Changing a minibinder against FliW, step by step

The target is flagellar assembly factor FliW from the Cyanobacteriota/Melainabacteria group.

Target sequence: MTTITGVPALQPITRELTFVEQGLLGFEALLRYELTVYDPETPFYWLRSLEDEQVAFVVMEPIWLLEDYDFELSEDDARLMAVTAPQDVFVLLLCTVPEEPLDMTANLLGPLVFNRHNNLGRQLILDRQRYPLRYPLFQPQDPETESPTSAAVSEPGAAS

Starting binder: NIEYLLYKMKEAFEEFKAALKKSGGGGDKKERRRLLRAFLRKLESLIIDYRKKNDDDDDDENEELVIRLLFVLLAGVPYVYYRRLQ

Predicted starting complex, target first:
Amino acid sequence: MTTITGVPALQPITRELTFVEQGLLGFEALLRYELTVYDPETPFYWLRSLEDEQVAFVVMEPIWLLEDYDFELSEDDARLMAVTAPQDVFVLLLCTVPEEPLDMTANLLGPLVFNRHNNLGRQLILDRQRYPLRYPLFQPQDPETESPTSAAVSEPGAAS
Amino acid sequence: NIEYLLYKMKEAFEEFKAALKKSGGGGDKKERRRLLRAFLRKLESLIIDYRKKNDDDDDDENEELVIRLLFVLLAGVPYVYYRRLQ
């Protein structure tokens, strides 16, 4: 007789990510993070500092928000991250939960870009005219929110 | 009353995950965005309805619980770290 007890929840899939040279804006001294995917079917991941246990962020991939999310990686950043082709990268967006939880936003202006082969990354600052700092997650039904409207309607879904 | 809200939010999250699996998990990106938006609208509706029934200006502890549950539902993480998401 064999009783199986305490069937564990799926173990989270984790990956160590390292920022090169400096960490996130406002947390520049913290370079090493653990990215945890507790459920691969959900849009959100947990990015936790390995150097300060009180620092953690909710992150998500831009594919959940926009059909296309285009940016340039500078030659310096590409060199620091050892990126040689666009398919080498993956992107995470910081989510901010302010005092009012329904005002939760994703940072499309400052994406976290990582080389998927070595897990080295940088936070970039994109064009404010294309991508807002605070893209709302709780929105009314808007048929044309392909890109955020902090400055201008951007490619890819809109040619106007 | 807060306990009912948290139960309904958890229920909505499980329905969202089931719908994602039904659509192939890694399937159509447009469908994934549609499902997430529907889930977020459901959460918003639940929170608004809760607030209407609990018209009380000093429910900061309840608001913090809603934020904690959002993090648990969205990322499955211990609540102690949610304060660093600002």

All structures and binding changes here are computed predictions, unconfirmed by measurement.

The first step changes the binder's Arg51 to Met and Leu85 to Phe, and the predicted effect on binding is unfavorable. Arg51, in helix 2, forms a salt bridge with the target's Glu100, while Leu85, in helix 4, rests against the target's Trp46. The variant cannot be placed reliably, so its contacts are unknown. Losing the charge or adding a bulky ring could each be responsible. The starting binder remains the parent sequence.

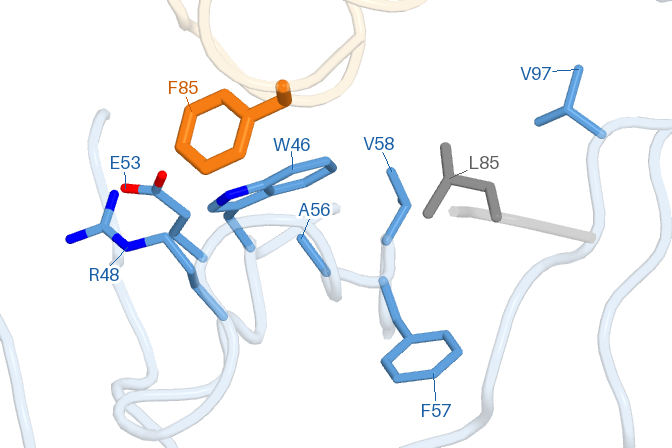
Leu85 to Phe, overlaid on the earlier pose near target Trp46, Ala56 and Val58, with the old side chain gray, the new one orange and target residues blue. These views use one predicted model apiece and draw its polar contacts as dashes; the description keeps to bonds found in a majority of the models.

With Leu20 to Glu, the binder is predicted to hold the target more loosely. Leu20, in helix 1, lies against the target's Trp64, and no dependable pose emerges without it. A carboxylate is probably a poor substitute beside that aromatic ring, especially with the target's acidic Glu41 nearby. The change is dropped.

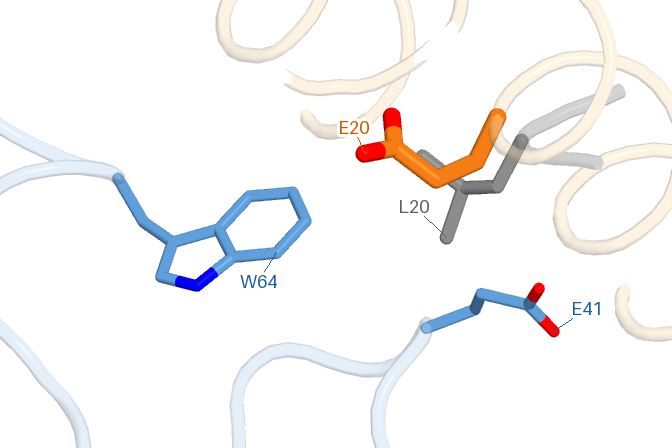
Leu20 to Glu, with target Glu41 and Trp64.

Next come Glu63 to Asn and Ile67 to Leu, and modelled binding is enhanced. Both sit in helix 3. Asn63 settles against the target's Pro101, which Glu63 only grazed, and Leu67 keeps its Pro101 contact while reaching the target's Glu99. The binder's Val66 also gains Pro101, and its Leu43 gains the target's Phe138. Removing a negative charge beside this acidic loop plausibly helps, though the two changes cannot be separated. Both enter the parent sequence.

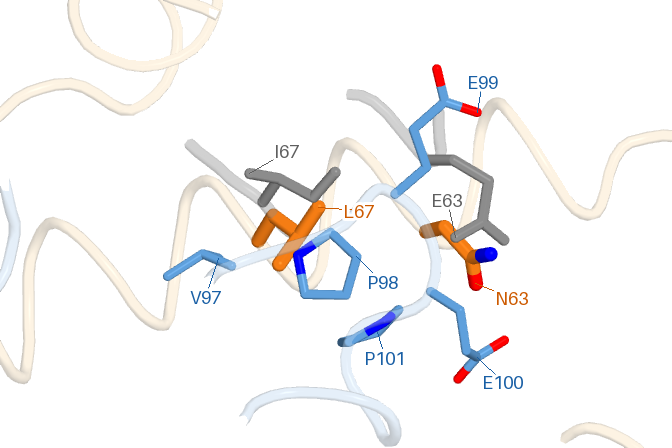
Ile67 to Leu and Glu63 to Asn, with the target stretch from Val97 to Pro101.

The binder bearing Arg32 to Lys and Leu73 to Ile is expected to stick about as well as the parent sequence. Lys32, in helix 2, lies against the target's Trp64 as arginine did, which makes sense for another long, positive side chain. Position 73, in helix 3, only brushes the target's Thr42 either way. The binder's Arg33 adds a hydrogen bond to the backbone of target Ile63, without evident benefit. Neither change is kept.

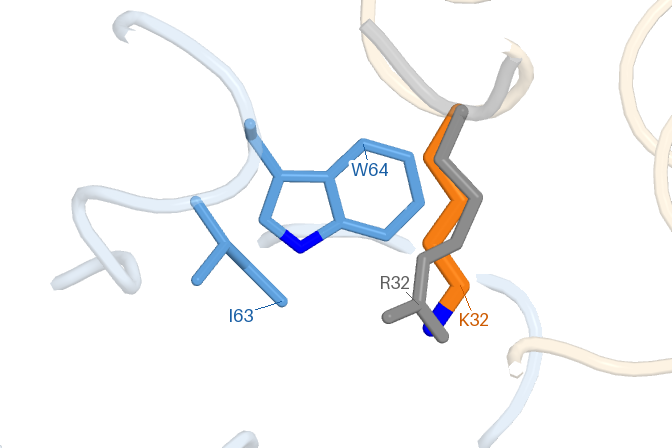
Arg32 to Lys, with target Ile63 and Trp64.

Versus the parent sequence, the variant with Lys17 to Ile, Lys29 to Asn and Arg34 to Lys is predicted to be the stronger binder. Position 17, in helix 1, trades a salt bridge with the target's Asp39 for contact with its Thr42, which the binder's Phe13 loses. In helix 2, position 29 still touches the target's Ile63, position 34 still has no lasting partner, and Arg33 gains a hydrogen bond to the Ile63 backbone. That bond also appeared in the previous step, so the contacts offer no clear explanation. All three changes carry forward.

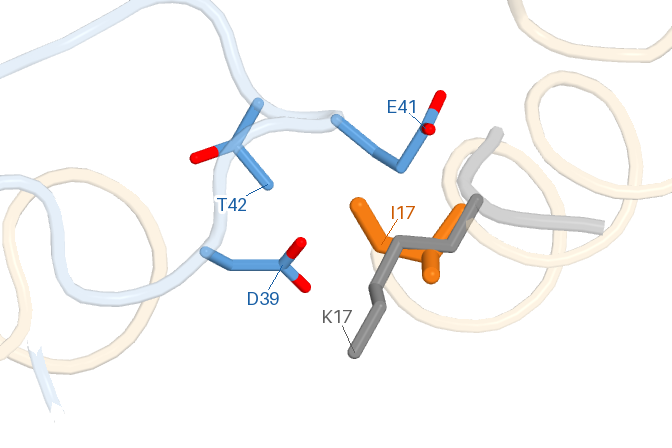
Lys17 to Ile, with target Asp39, Glu41 and Thr42.

For Leu20 to Ile with Glu44 to Trp, the computed effect on binding is essentially nil. Ile20 keeps the target's Trp64 and adds its Glu41, consistent with this position suiting a hydrocarbon side chain. In helix 2, Trp44 extends beyond the target's Leu102 to Phe138 and Pro140. Nearby binder residues gain contacts too, but its Gln86 loses a hydrogen bond to the backbone of target Ala56. The wider footprint brings no net advantage, and the parent sequence stays.

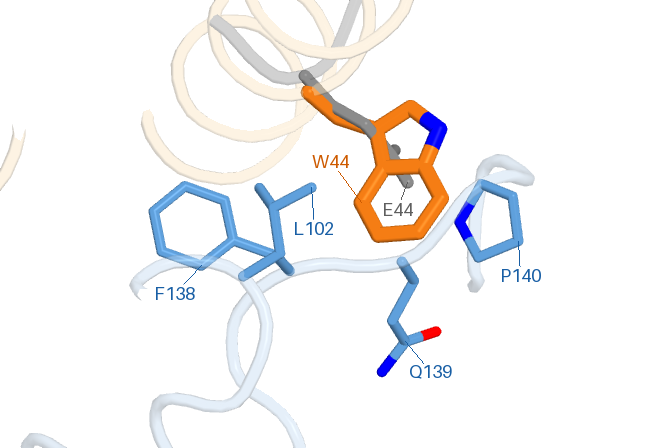
Glu44 to Trp, with target Leu102, Phe138, Gln139 and Pro140.

With Arg32 to Ala and Gly76 to Ser, predicted binding is far looser. Ala32 still touches the target's Trp64, but a methyl group offers much less surface than arginine or lysine. Ser76, in the loop before helix 4, only skims the target's Tyr38 and Thr42, and may disturb a turn that needs glycine. The binder's Tyr81 loses target Trp46 and Gln86 loses its Ala56 bond, which would fit a displaced helix 4. Either change could be to blame, and both are discarded.

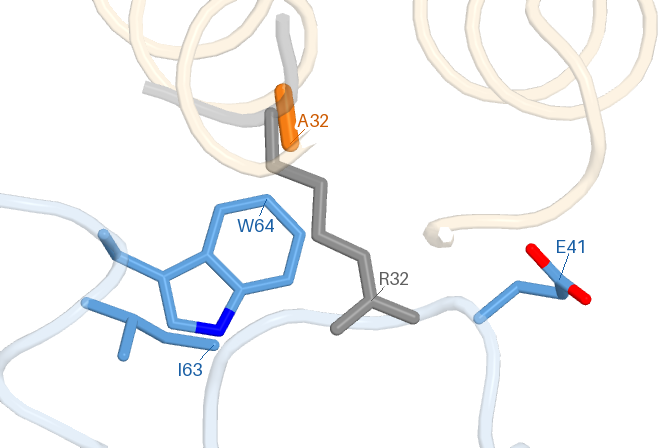
Arg32 to Ala, with target Glu41, Ile63 and Trp64.

Arg41 to Lys and Ile47 to Leu follow, and modelled binding is roughly preserved. Both are conservative swaps in helix 2. Lys41 makes only glancing contact with the target's Gln139, where arginine had no consistent partner, and Leu47 covers the target's Leu102 as isoleucine did. That hydrophobic contact seems to accept either shape. Neither is retained.

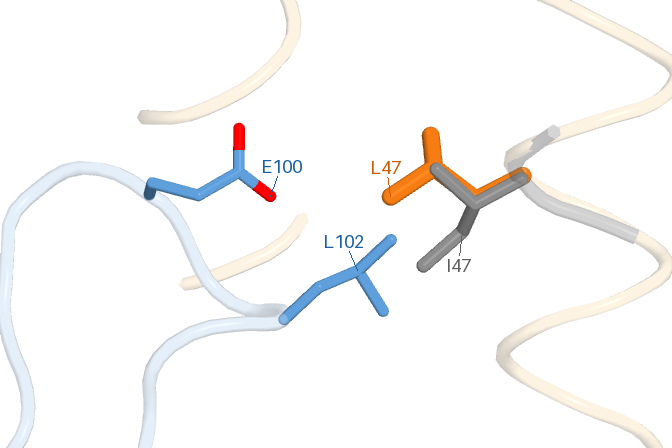
Ile47 to Leu, with target Glu100 and Leu102.

The binder bearing Arg37 to Phe and Leu74 to Met is predicted to stick about as well as the parent sequence. Phe37, in helix 2, turns faint contacts with the target's Leu65, Tyr135 and Asp142 into a firmer one with Leu65. Met74, in helix 3, keeps the target's Phe44 and adds its Met104. Meanwhile the binder's Tyr82 loses target Trp46 and Val58, and Gln86 loses its Ala56 bond, so gains and losses may cancel. The parent sequence is unchanged.

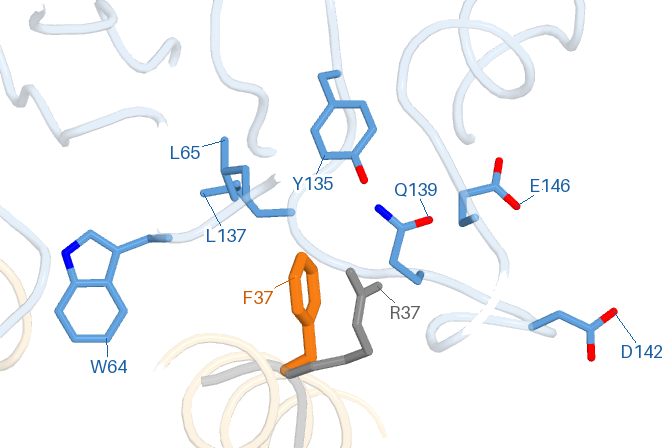
Arg37 to Phe, with target residues including Leu65, Tyr135 and Asp142.

Versus the parent sequence, the variant with Gly25 to Ser, Leu36 to Phe and Arg51 to Lys is expected to be an equally good binder. Loop position 25 gives up a marginal contact with the target's Glu41. Phe36, in helix 2, keeps the target's Pro43 and Trp64 and adds Phe44 and Met60, so there seems to be room for a ring. Lys51 preserves the salt bridge with target Glu100, something the earlier methionine could not supply. None of these is kept.

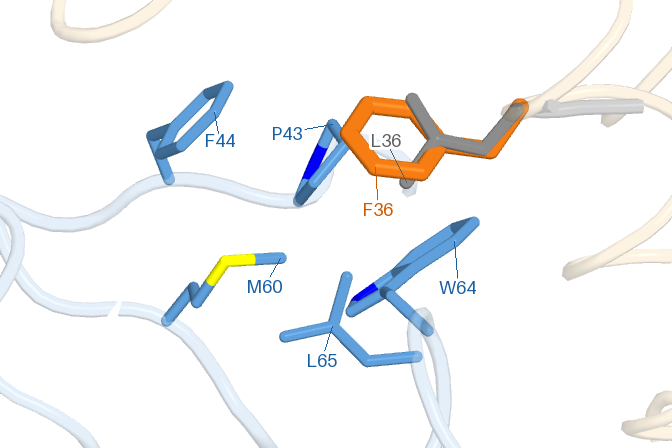
Leu36 to Phe, with target Pro43, Phe44, Met60, Trp64 and Leu65.

For Ile17 to Lys with Ala75 to Leu, the predicted effect on binding is favorable. Lys17 restores the salt bridge with the target's Asp39 and touches its Glu41. Ala75, in helix 3, hardly reached the target's Tyr38 and Phe44, whereas leucine nestles against Phe44 and Val58, plausibly filling a hydrophobic gap. The binder's Phe13 regains target Thr42, Arg41 bonds to the backbone of target Pro140, and Gln86 loses its Ala56 bond. Since improved variants have now gone both ways at position 17, neither residue there can claim the credit. Both changes are adopted.

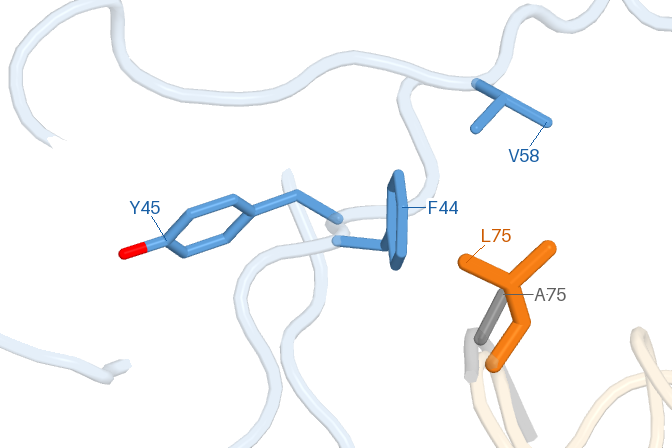
Ala75 to Leu, with target Phe44, Tyr45 and Val58.

With Leu40 to Tyr alone, the binder is predicted to hold the target far more loosely. Tyr40, in helix 2, meets the same target residues as leucine, Leu137 and Phe138. The losses lie elsewhere: the binder's Phe16 leaves target Trp64, Lys17 leaves target Glu41, and Tyr81 loses a hydrogen bond to the backbone of target Glu53. My inference is that the larger, hydroxyl-bearing ring fits this greasy spot poorly and shifts the binder. Leu40 stays.

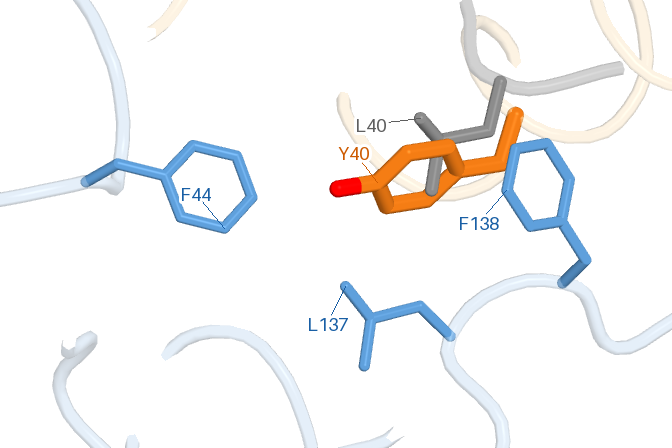
Leu40 to Tyr, with target Phe44, Leu137 and Phe138.

Next is Phe13 to Leu, and modelled binding is enhanced. In helix 1, the phenylalanine rests on the target's Thr42, which leucine scarcely reaches. Hydrogen bonds also disappear between the binder's Arg41 and the target's Pro140 backbone, and between the binder's Leu74 backbone and Thr42. The contacts do not explain the gain, although this isolated change shows that the ring is dispensable in the model. Leu13 joins the parent sequence.

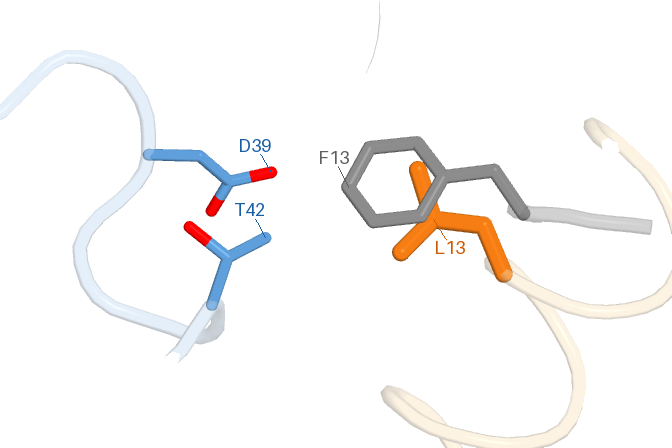
Phe13 to Leu, with target Asp39 and Thr42.

The binder bearing Arg33 to Asp is expected to stick far worse than the parent sequence. Arg33 reaches from helix 2 along the target's Trp64, Leu65, Leu66 and Glu67, and donates a hydrogen bond to the Leu66 backbone. The variant has no trustworthy pose. Aspartate is probably too short to cover that stretch, cannot donate the bond, and brings negative charge toward Glu67. Arg33 is kept.

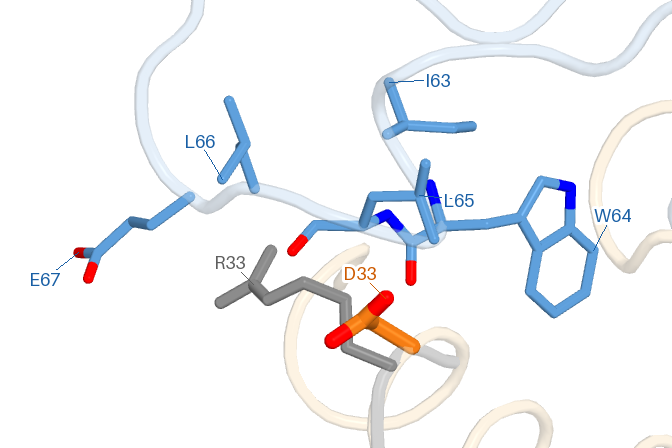
Arg33 to Asp, overlaid on the earlier pose beside target Ile63 through Glu67.

Versus the parent sequence, the variant with Lys21 to Arg and Leu85 to Ala is predicted to be the stronger binder. In helix 1, Arg21 lies against the target's Glu41 and forms a salt bridge with it, where lysine made only passing contact. Position 85 exchanges the target's Trp46 and Gln54 for Val55 while keeping Ala56. A small residue may let helix 4 sit more comfortably, which would fit the earlier phenylalanine result, but neither change is tested alone. Both are kept.

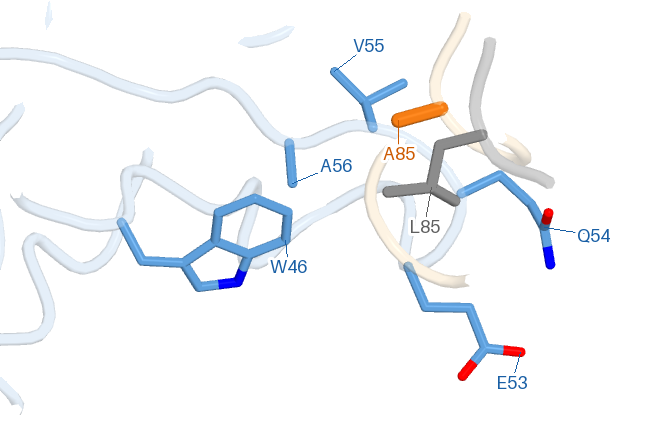
Leu85 to Ala, with target Trp46 and Glu53 through Ala56.

This is the best design overall, predicted to bind far better than the start, with a confidently modelled interface. It carries Leu13, Arg21, Asn29, Lys34, Asn63, Leu67, Leu75 and Ala85, with position 17 back to lysine.

Final binder: NIEYLLYKMKEALEEFKAALRKSGGGGDNKERRKLLRAFLRKLESLIIDYRKKNDDDDDDENNELVLRLLFVLLLGVPYVYYRRAQ

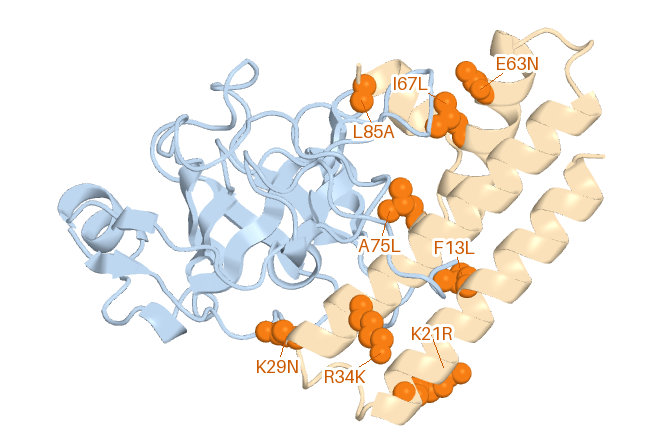
The final complex, with the target pale blue, the binder pale orange and side chains that differ from the start as orange spheres.

The predictions favor covering FliW's hydrophobic patches with well-fitting side chains. Around the target's Trp64, that means Phe16, an aliphatic residue at 20, leucine or phenylalanine at 36, a long basic residue at 32 and especially Arg33. The target's Leu137 and Phe138 suit Leu40, and its Leu102 takes isoleucine or leucine at 47. The binder's Phe71, Leu74, Leu75, Val77, Tyr81 and Tyr82 cover the target's Phe44, Trp46, Val58 and Val97, while Asn63, Val66 and Leu67 meet its Pro101.

At the acidic edges, the best design places Lys17 by the target's Asp39, Arg21 by Glu41 and Arg51 by Glu100, though the bridge at 17 appears optional. The clearest things to avoid are glutamate at 20, aspartate at 33 and tyrosine at 40. Alanine at 32, serine at 76, methionine at 51 and phenylalanine at 85 are suspect, but were only tried in pairs. Extra contact alone is no guarantee, since variants with larger rings at 36, 37 and 44 left predicted binding about where it was.